Scientist: The surface this nanobody covers on a bacterial NUDIX hydrolase is a glutamate-rich helix, with an exposed arginine and phenylalanine, and the loops around it.

The target is: MVRPSSTIGRPPMLRKLPMRVIATYWRYTRGATLGAQGVVIDEAGRVLLVRHGYRPGWHFPGGGIEWRETAETALTRELFEEAGVILKGPARLHGFFANFAAMPNDHVALFVASEWERPRVPKPNHEIAESRFFARDELPEGTVAPVKRRLAEILDGAPVDATW

The starting nanobody, our first template, is: QVQLVESGGGLVQAGGSLRLSCAASGFTVSNADTHWYRQAPGKEREWVAAIFLTDGRTHYADSVKGRFTISRDNAKNTVYLQMNSLKPEDTAVYYCNVLVFRGGILTGDYWGQGTQVTVSS

The two are predicted to dock like this:
């Protein structure tokens, strides 16, 4: 008769510490940044993209998840601030992606909007130079590769990647 | 049951002020994004201002910046639109629109019945 060992132990030092001390240690040693981005597709099948003033290329609208903000509340705020889009119902989470090439330990949650309206187009500013809908077969020059990859996953049934 | 009751509209002369109220029940206004819209006769409904769940952050249409202030009073569960330096172009029915979050997920989109604002020249 074989007796498999399945004992999994944690380091004894961590077992002795209050959770608040352990959490502070993790905050300073395991920090990550999180972003929420949104895919907005109109009735004509056109995709909403934004061009930032501080970086090249066309991207999905979105930004950082702020302190104590859920990913969907961050999404609703960023879609409005960057593109004037107001969500009117829950967005679908498409995937959660590692974005390490752009920033150390950065992750992106990508959502697909289902019910929305766009009552205004924000004026250009130093953060957002332009926001516009583009036909899928007429994406602007400088559309970043992650946009094309995510659209292939969402629209063409490509396998969902783990990286941005 | 979510209910929204707008009040505070009326007739005012140009340059005057009004404060609109959107009193809410069935949810807490600090757990919602609140927008004000307006619709003038013969025109499409126009977005005016917002106060967001996130930090109570506010945004305004360019036509009202510096004149209107959106705020909320959590104790009264009410959102306000303070309208100063009113112009005849501000004449419209004003609607509050509330986007309610539960557990950090957007679950509801609710509208009030509207309140008339008339600005005479």
């Amino acid at each position: 008769m074989v007796r498999p060992s399945s004992t999994i132990g944690r380091p004894p030092m961590l077992r002795k510490l209050p959770m608040r001390v352990i959490a502070t240690y993790w905050r300073y040693t395991r920090g990550a940044t999180l972003g929420a981005q949104g895919v907005v597709i109109d009735e004509a099948g056109r995709v909403l993209l934004v061009r930032h003033g501080y970086r090249p290329g066309w991207h999905f609208p979105g930004g950082g998840i702020e302190w104590r903000e859920t990913a969907e509340t961050a999404l609703t705020r960023e879609l409005f601030e960057e593109a004037g889009v107001i969500l009117k119902g829950p967005a679908r989470l498409h995937g959660f992606f590692a974005n390490f090439a752009a920033m150390p330990n950065d992750h992106v949650a990508l959502f697909v909007a289902s019910e929305w309206e766009r009552p205004r187009v924000p004026k250009p500013n130093h953060e957002i130079a332009e926001s516009r809908f583009f036909a899928r077969d007429e994406l602007p020059e400088g559309t970043v590769a992650p946009v094309k990859r995510r659209l292939a996953e969402i629209l063409d049934g490509a396998p969902v990647d783990a990286t941005w | 049951q979510v209910q929204l009751v707008e009040s505070g509209g009326g007739l005012v002369q140009a340059g005057g002020s009004l404060r609109l109220s959107c009193a809410a029940s069935g949810f807490t206004v600090s757990n919602a994004d609140t927008h004000w819209y307006r619709q003038a006769p013969g025109k499409e409904r126009e977005w005016v201002a917002a106060i967001f769940l996130t930090d109570g952050r506010t945004h305004y249409a360019d036509s009202v910046k510096g004149r209107f202030t959106i705020s909320r009073d959590n104790a009264k569960n009410t959102v306000y639109l303070q309208m100063n330096s009113l112009k005849p172009e501000d004449t419209a029915v004003y609607y509050c629109n509330v986007l309610v979050f539960r557990g950090g997920i957007l679950t509801g989109d609710y509208w009030g019945q509207g309140t008339q604002v008339t600005v005479s020249s």

Numbering is sequential along each chain rather than by antibody convention.

Colleague: All structures and binding effects here are computed, not measured. Each candidate mutates the template, meaning the best design so far.

Scientist: In the binder's CDR2, F52 rests against target R77 and F80. What does F52Y do?

Colleague: Computed binding goes down sharply, with no reliable pose. Perhaps the site has no room for the hydroxyl.

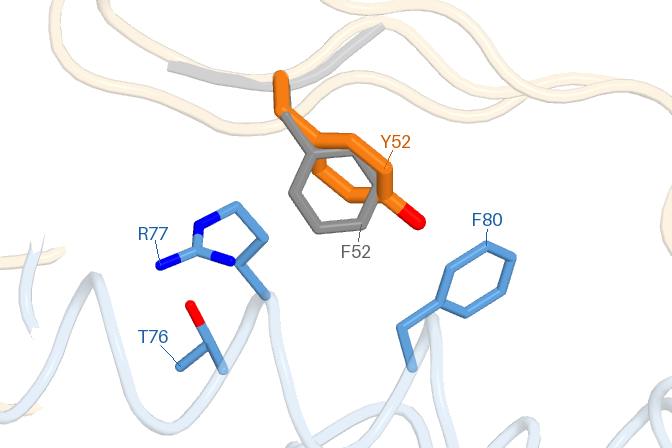
F52Y overlaid on the template's pose near target R77 and F80, with the old side chain gray, the new orange and target residues blue. Only one of the repeated predictions is pictured each time, with dashes for its possible hydrogen bonds; a bond that most other predictions lack is treated as absent in the text.

Scientist: H59, also in CDR2, contacts target F80 and hydrogen-bonds to E81. How about H59K?

Colleague: It is expected to hurt badly, and the binder's placement becomes uncertain. A flat ring may suit this spot better than a flexible positive charge.

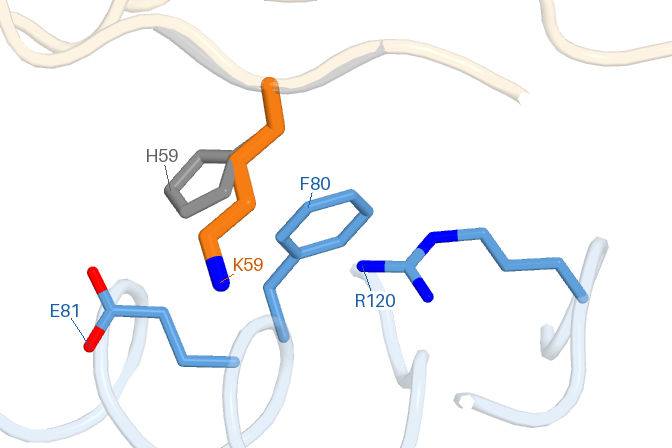
H59K overlaid on the template's pose, beside target F80 and E81.

Scientist: And D33G+T54D+F101Y+I105P? D33 in CDR1 grazes target T76, and T54 in CDR2 hydrogen-bonds to target E69. In CDR3, F101 covers target T73 and T76, while I105 brushes target E72 and P90.

Colleague: Computed binding falls steeply. Without a trustworthy pose, contacts cannot explain why, though D54 might repel target E69.

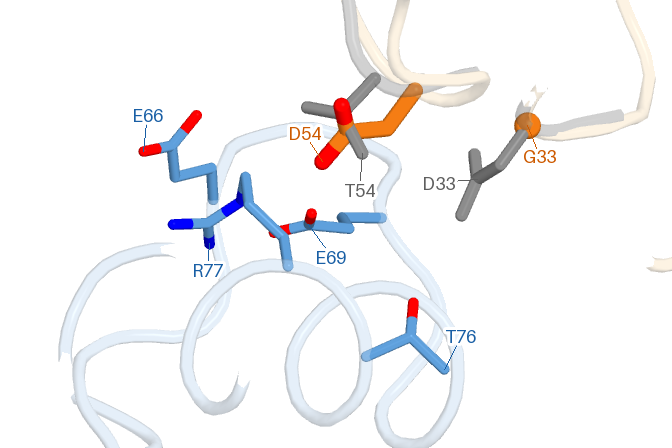
T54D and D33G overlaid on the template's pose, near target E69 and T76.

Scientist: What about I105H alone, at that light contact with target E72 and P90?

Colleague: Predicted binding is about level, so the template stays. H105 and the binder's L106 backbone gain hydrogen bonds to target E72, apparently for little net benefit.

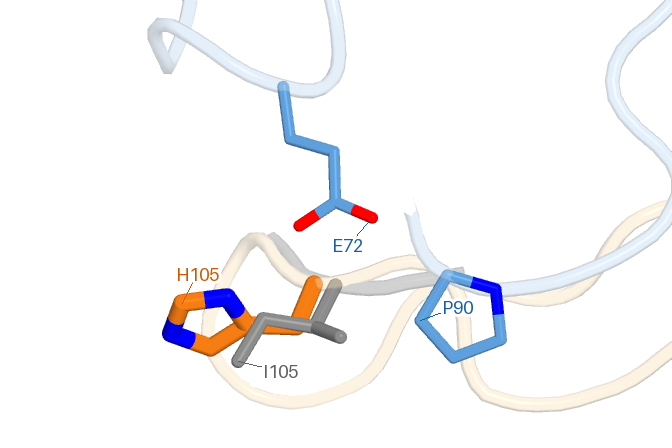
I105H beside target E72 and P90.

Scientist: F52E replaces the ring on target R77 and F80 with an acid. What happens?

Colleague: Computed binding goes far down, and no dependable pose emerges. A charge complementary to the arginine seems a poor substitute for aromatic packing.

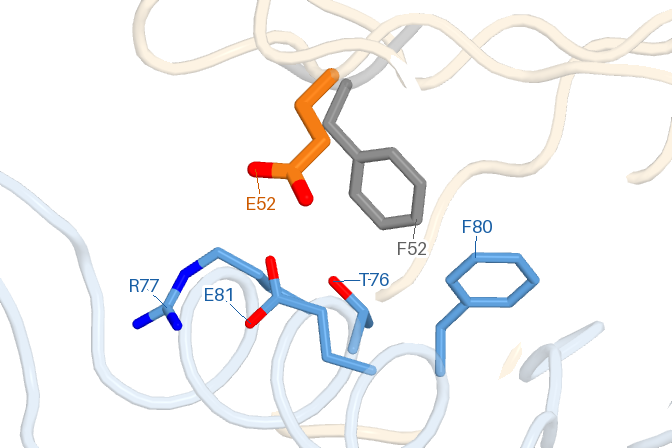
F52E overlaid on the template's pose, near target R77 and F80.

Scientist: Consider N97G+L99Y+F101H+G104Y in CDR3. N97 hydrogen-bonds to target K88, L99 skims target I86 through K88, F101 covers the two threonines, and G104's backbone bonds to target T70.

Colleague: This is expected to hurt greatly. Y99 leans on target K88 and H101 bonds to target T73, but positions 97 and 104 disengage. The losses may outweigh the gains.

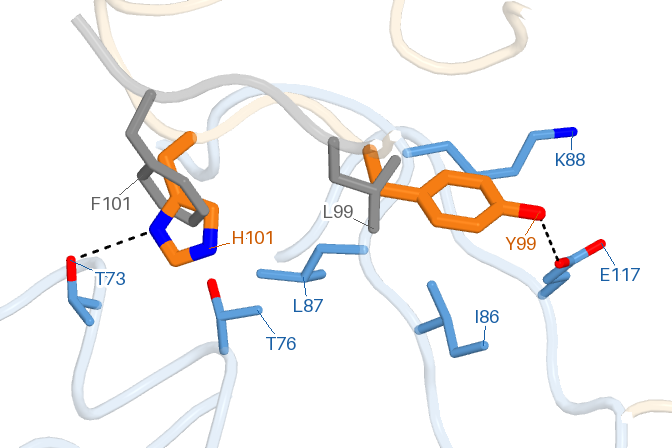
L99Y and F101H with target T73, T76 and K88.

Scientist: What about D33N, where the aspartate just reaches target T76?

Colleague: Computed binding goes up, and this becomes the template. N33 hydrogen-bonds to target T76, and binder F101 gains contact with target E72. A neutral amide probably sits more comfortably against this acidic helix.

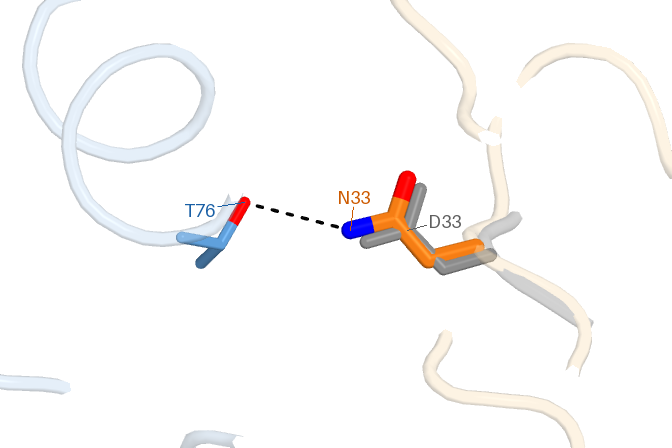
D33N beside target T76.

Scientist: And I105F, where isoleucine still brushes target E72 and P90?

Colleague: Little change is expected, so I105 stays. The ring only grazes target E72, suggesting a peripheral position.

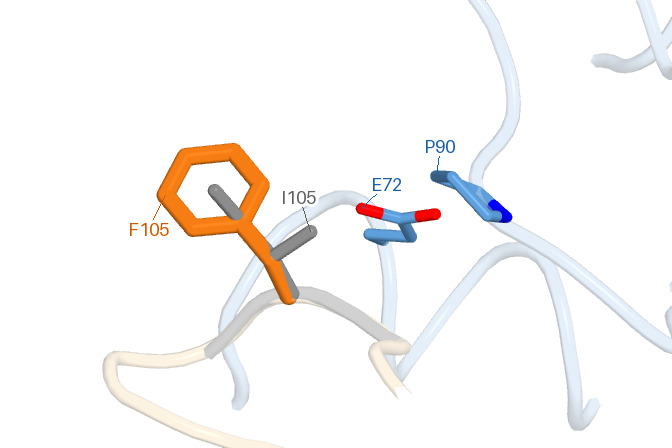
I105F beside target E72 and P90.

Scientist: How does N33I+F52Q+R57K+G104M fare? N33 and G104 bond to target T76 and T70, F52 lies on target R77 and F80, and R57 in CDR2 forms salt bridges with target E66 and E81.

Colleague: Computed binding drops heavily, leaving no credible pose. Losing the F52 ring may contribute, but the mutations are not separated.

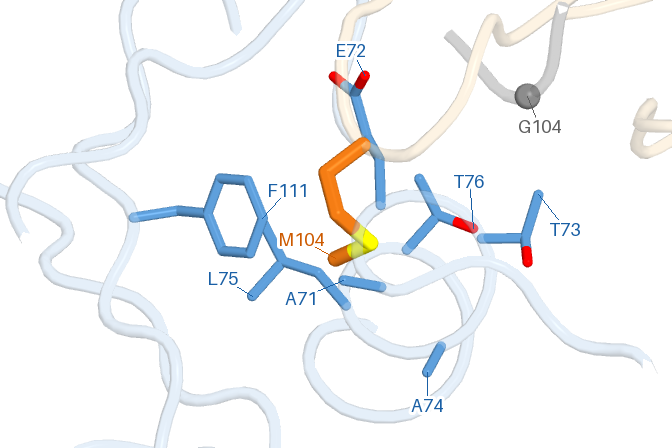
G104M overlaid on the template's pose, near target E72, T73 and T76.

Scientist: Take R57I+N97D+L99G+G104A. R57 pairs with those glutamates, N97 and L99 meet target K88, and G104 bonds to target T70.

Colleague: It is expected to hurt severely. The binder shifts, and none of the new residues holds a steady contact. Possibly too many anchors go at once.

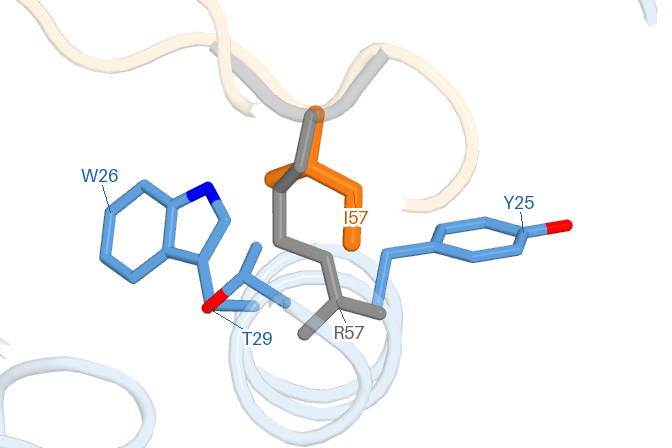
R57I near target Y25, W26 and T29, with the old binder overlaid on the new pose.

Scientist: What of T54R+D55T+L99Y+L106I? T54 bonds to target E69, D55 sits near the like-charged target E66, L99 touches target K88, and L106 lies along target L87 through G89 while its backbone bonds to E72.

Colleague: Computed binding goes down a long way. R54 bonds to the backbone of target W67 and R68, but nears R68's positive charge. Y99 meets target I86, and I106 lacks the backbone bond. Repulsion or altered CDR3 packing could be responsible.

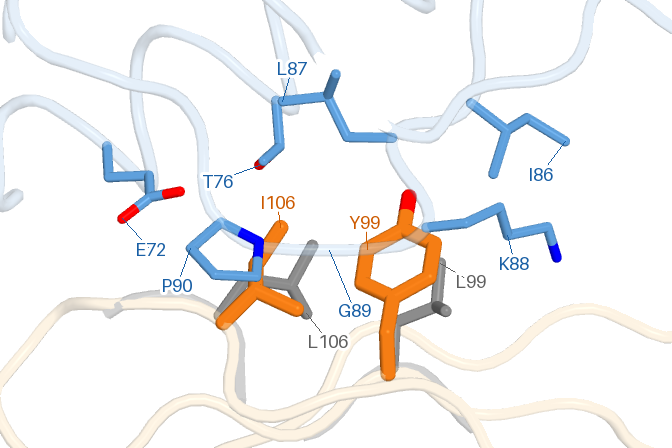
L106I and L99Y with target T76, I86, L87 and G89.

Scientist: And F52W+L99I+F101V+I105L? These change the hydrophobic residues on target R77 and F80, on K88, on E72, T73 and T76, and beside P90, respectively.

Colleague: Together they are expected to hurt a great deal. W52 keeps both partners, but V101 scarcely reaches target T73, and binder N33 and T54 lose their hydrogen bonds. A bulkier 52 and smaller 101 may unsettle the fit along the helix.

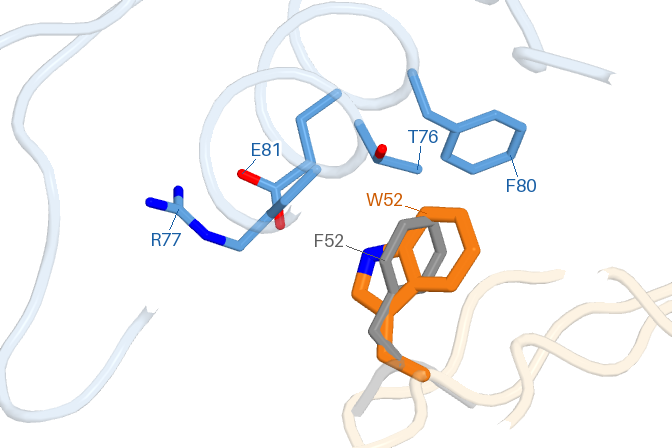
F52W with target R77 and F80.

Scientist: How about L99I+V100P+T107V+D109S in CDR3? L99 touches target K88, D109 forms a salt bridge with it, and V100 and T107 have no lasting contact.

Colleague: This is expected to help, and all four mutations enter the template. S109 lies against target K88 with a backbone-to-backbone hydrogen bond, while I99 and V107 touch the target only lightly. Binder Y37 gains a bond to target K88, and L106 reaches target P90. P100 makes no steady contact but might stiffen the loop. No single mutation can take the credit.

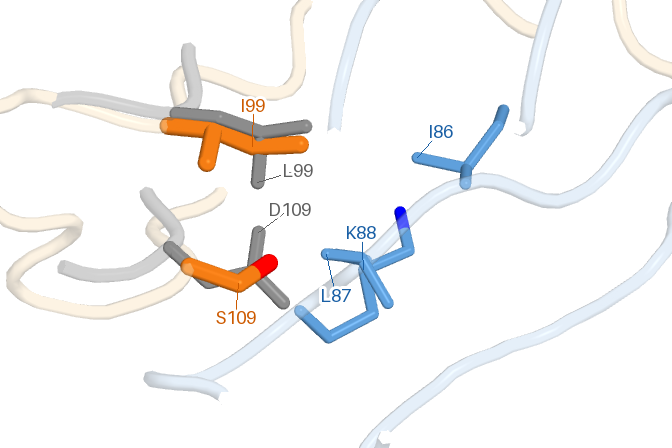
L99I and D109S with target I86, L87 and K88.

Scientist: Then H35V+L53V+R57M+S109N? H35 in CDR1 touches target I86, L53 in CDR2 touches target T73, R57 has its salt bridges, and S109 bonds to target K88.

Colleague: Computed binding holds roughly steady, and the template stays. The salt bridges and the backbone bonds at 106 and 109 disappear, but all four residues keep packing, M57 against target R77. Relieving repulsion from that arginine may offset the losses.

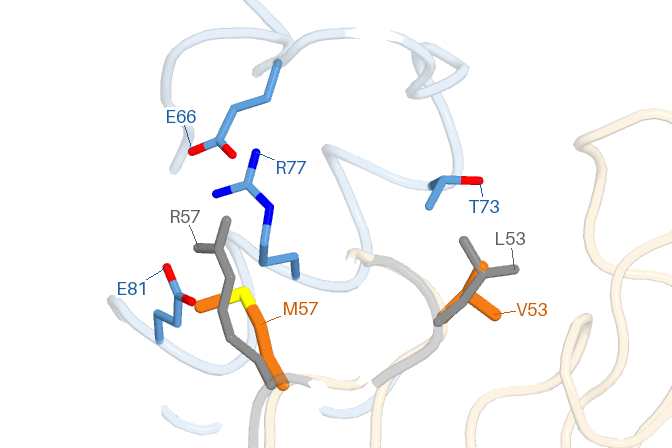
R57M and L53V with target E66, T73, R77 and E81.

Scientist: What does F52Q do alone, replacing the ring on target R77 and F80?

Colleague: Computed binding goes down. Q52 keeps target R77 but loses F80, which binder A50 now touches. That seems insufficient to replace contact between aromatic rings.

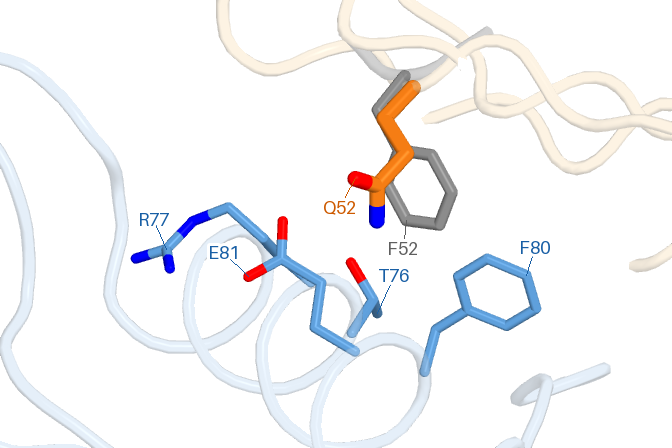
F52Q with target R77 and F80.

Scientist: And L53Y+T54N+N97T+F101M? L53 touches target T73, T54 and N97 bond to target E69 and K88, and F101 spans target E72, T73 and T76.

Colleague: It is expected to hurt substantially. Y53 and M101 contact target T73, but N54 and T97 disengage, and binder N33, Y37 and L106 lose hydrogen bonds. Weaker holds on both the helix and the lysine are a plausible cause.

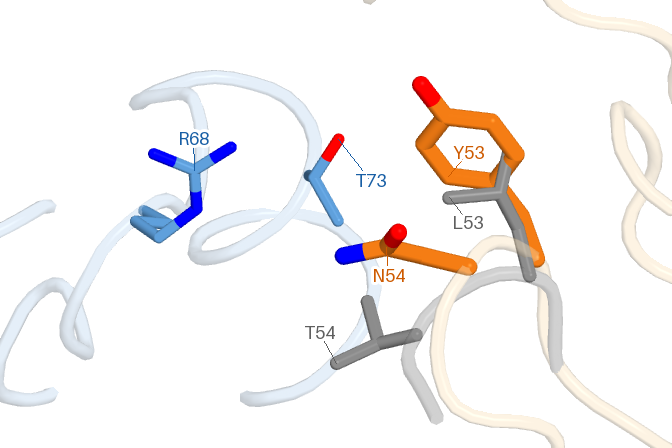
T54N and L53Y near target R68 and T73, with the old binder overlaid on the new pose.

Scientist: What about T54G? The threonine bonds to target E69 and rests against R77.

Colleague: Predicted binding hardly moves, so T54 stays. Glycine makes no steady contact, and binder N33 loses its bond to target T76. Neither hydrogen bond appears essential, so D33N may help mainly by removing charge.

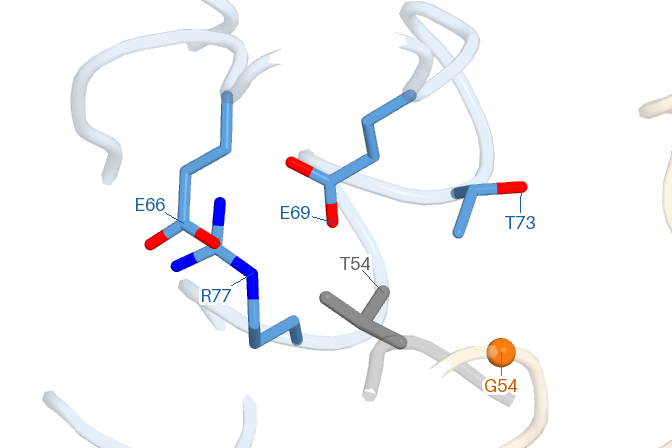
T54G with target E69 and R77.

Scientist: Which design comes out best overall?

Colleague: The one carrying D33N+L99I+V100P+T107V+D109S. Its computed binding is far above the start's, with a confidently predicted interface.

Its sequence is: QVQLVESGGGLVQAGGSLRLSCAASGFTVSNANTHWYRQAPGKEREWVAAIFLTDGRTHYADSVKGRFTISRDNAKNTVYLQMNSLKPEDTAVYYCNVIPFRGGILVGSYWGQGTQVTVSS

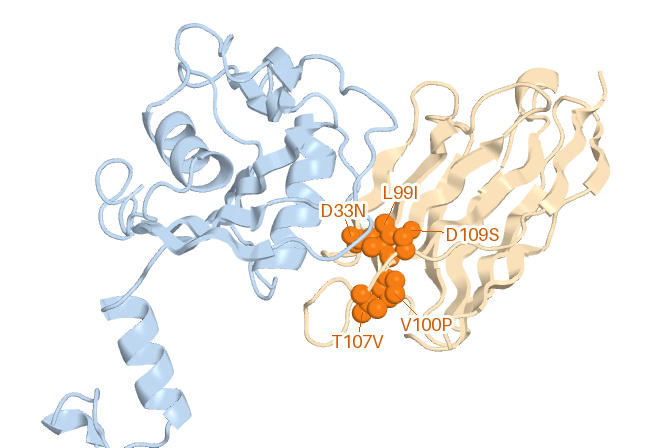
The final complex, with the target pale blue, the binder pale orange and side chains that differ from the start as orange spheres.

Scientist: So what does this target want from a binder?

Colleague: The predictions favor rings around target F80, supplied by binder F52, H59 and framework W47. Along the acidic helix, they favor neutral asparagine over aspartate at binder position 33. Phenylalanine at 101 and glycine at 104 also look worth keeping, though they change only alongside other mutations. Around target K88, the favored arrangement uses hydrogen bonds from binder Y37, N97 and the S109 backbone, with hydrophobic L106 lying along the loop.

Binder position 105 tolerates histidine or phenylalanine, 54 tolerates glycine, and the salt bridges at 57 and 109 appear replaceable in the combinations seen. The predictions argue against lysine at 59, against replacing F52 even with tyrosine, and against stripping several CDR3 contacts together.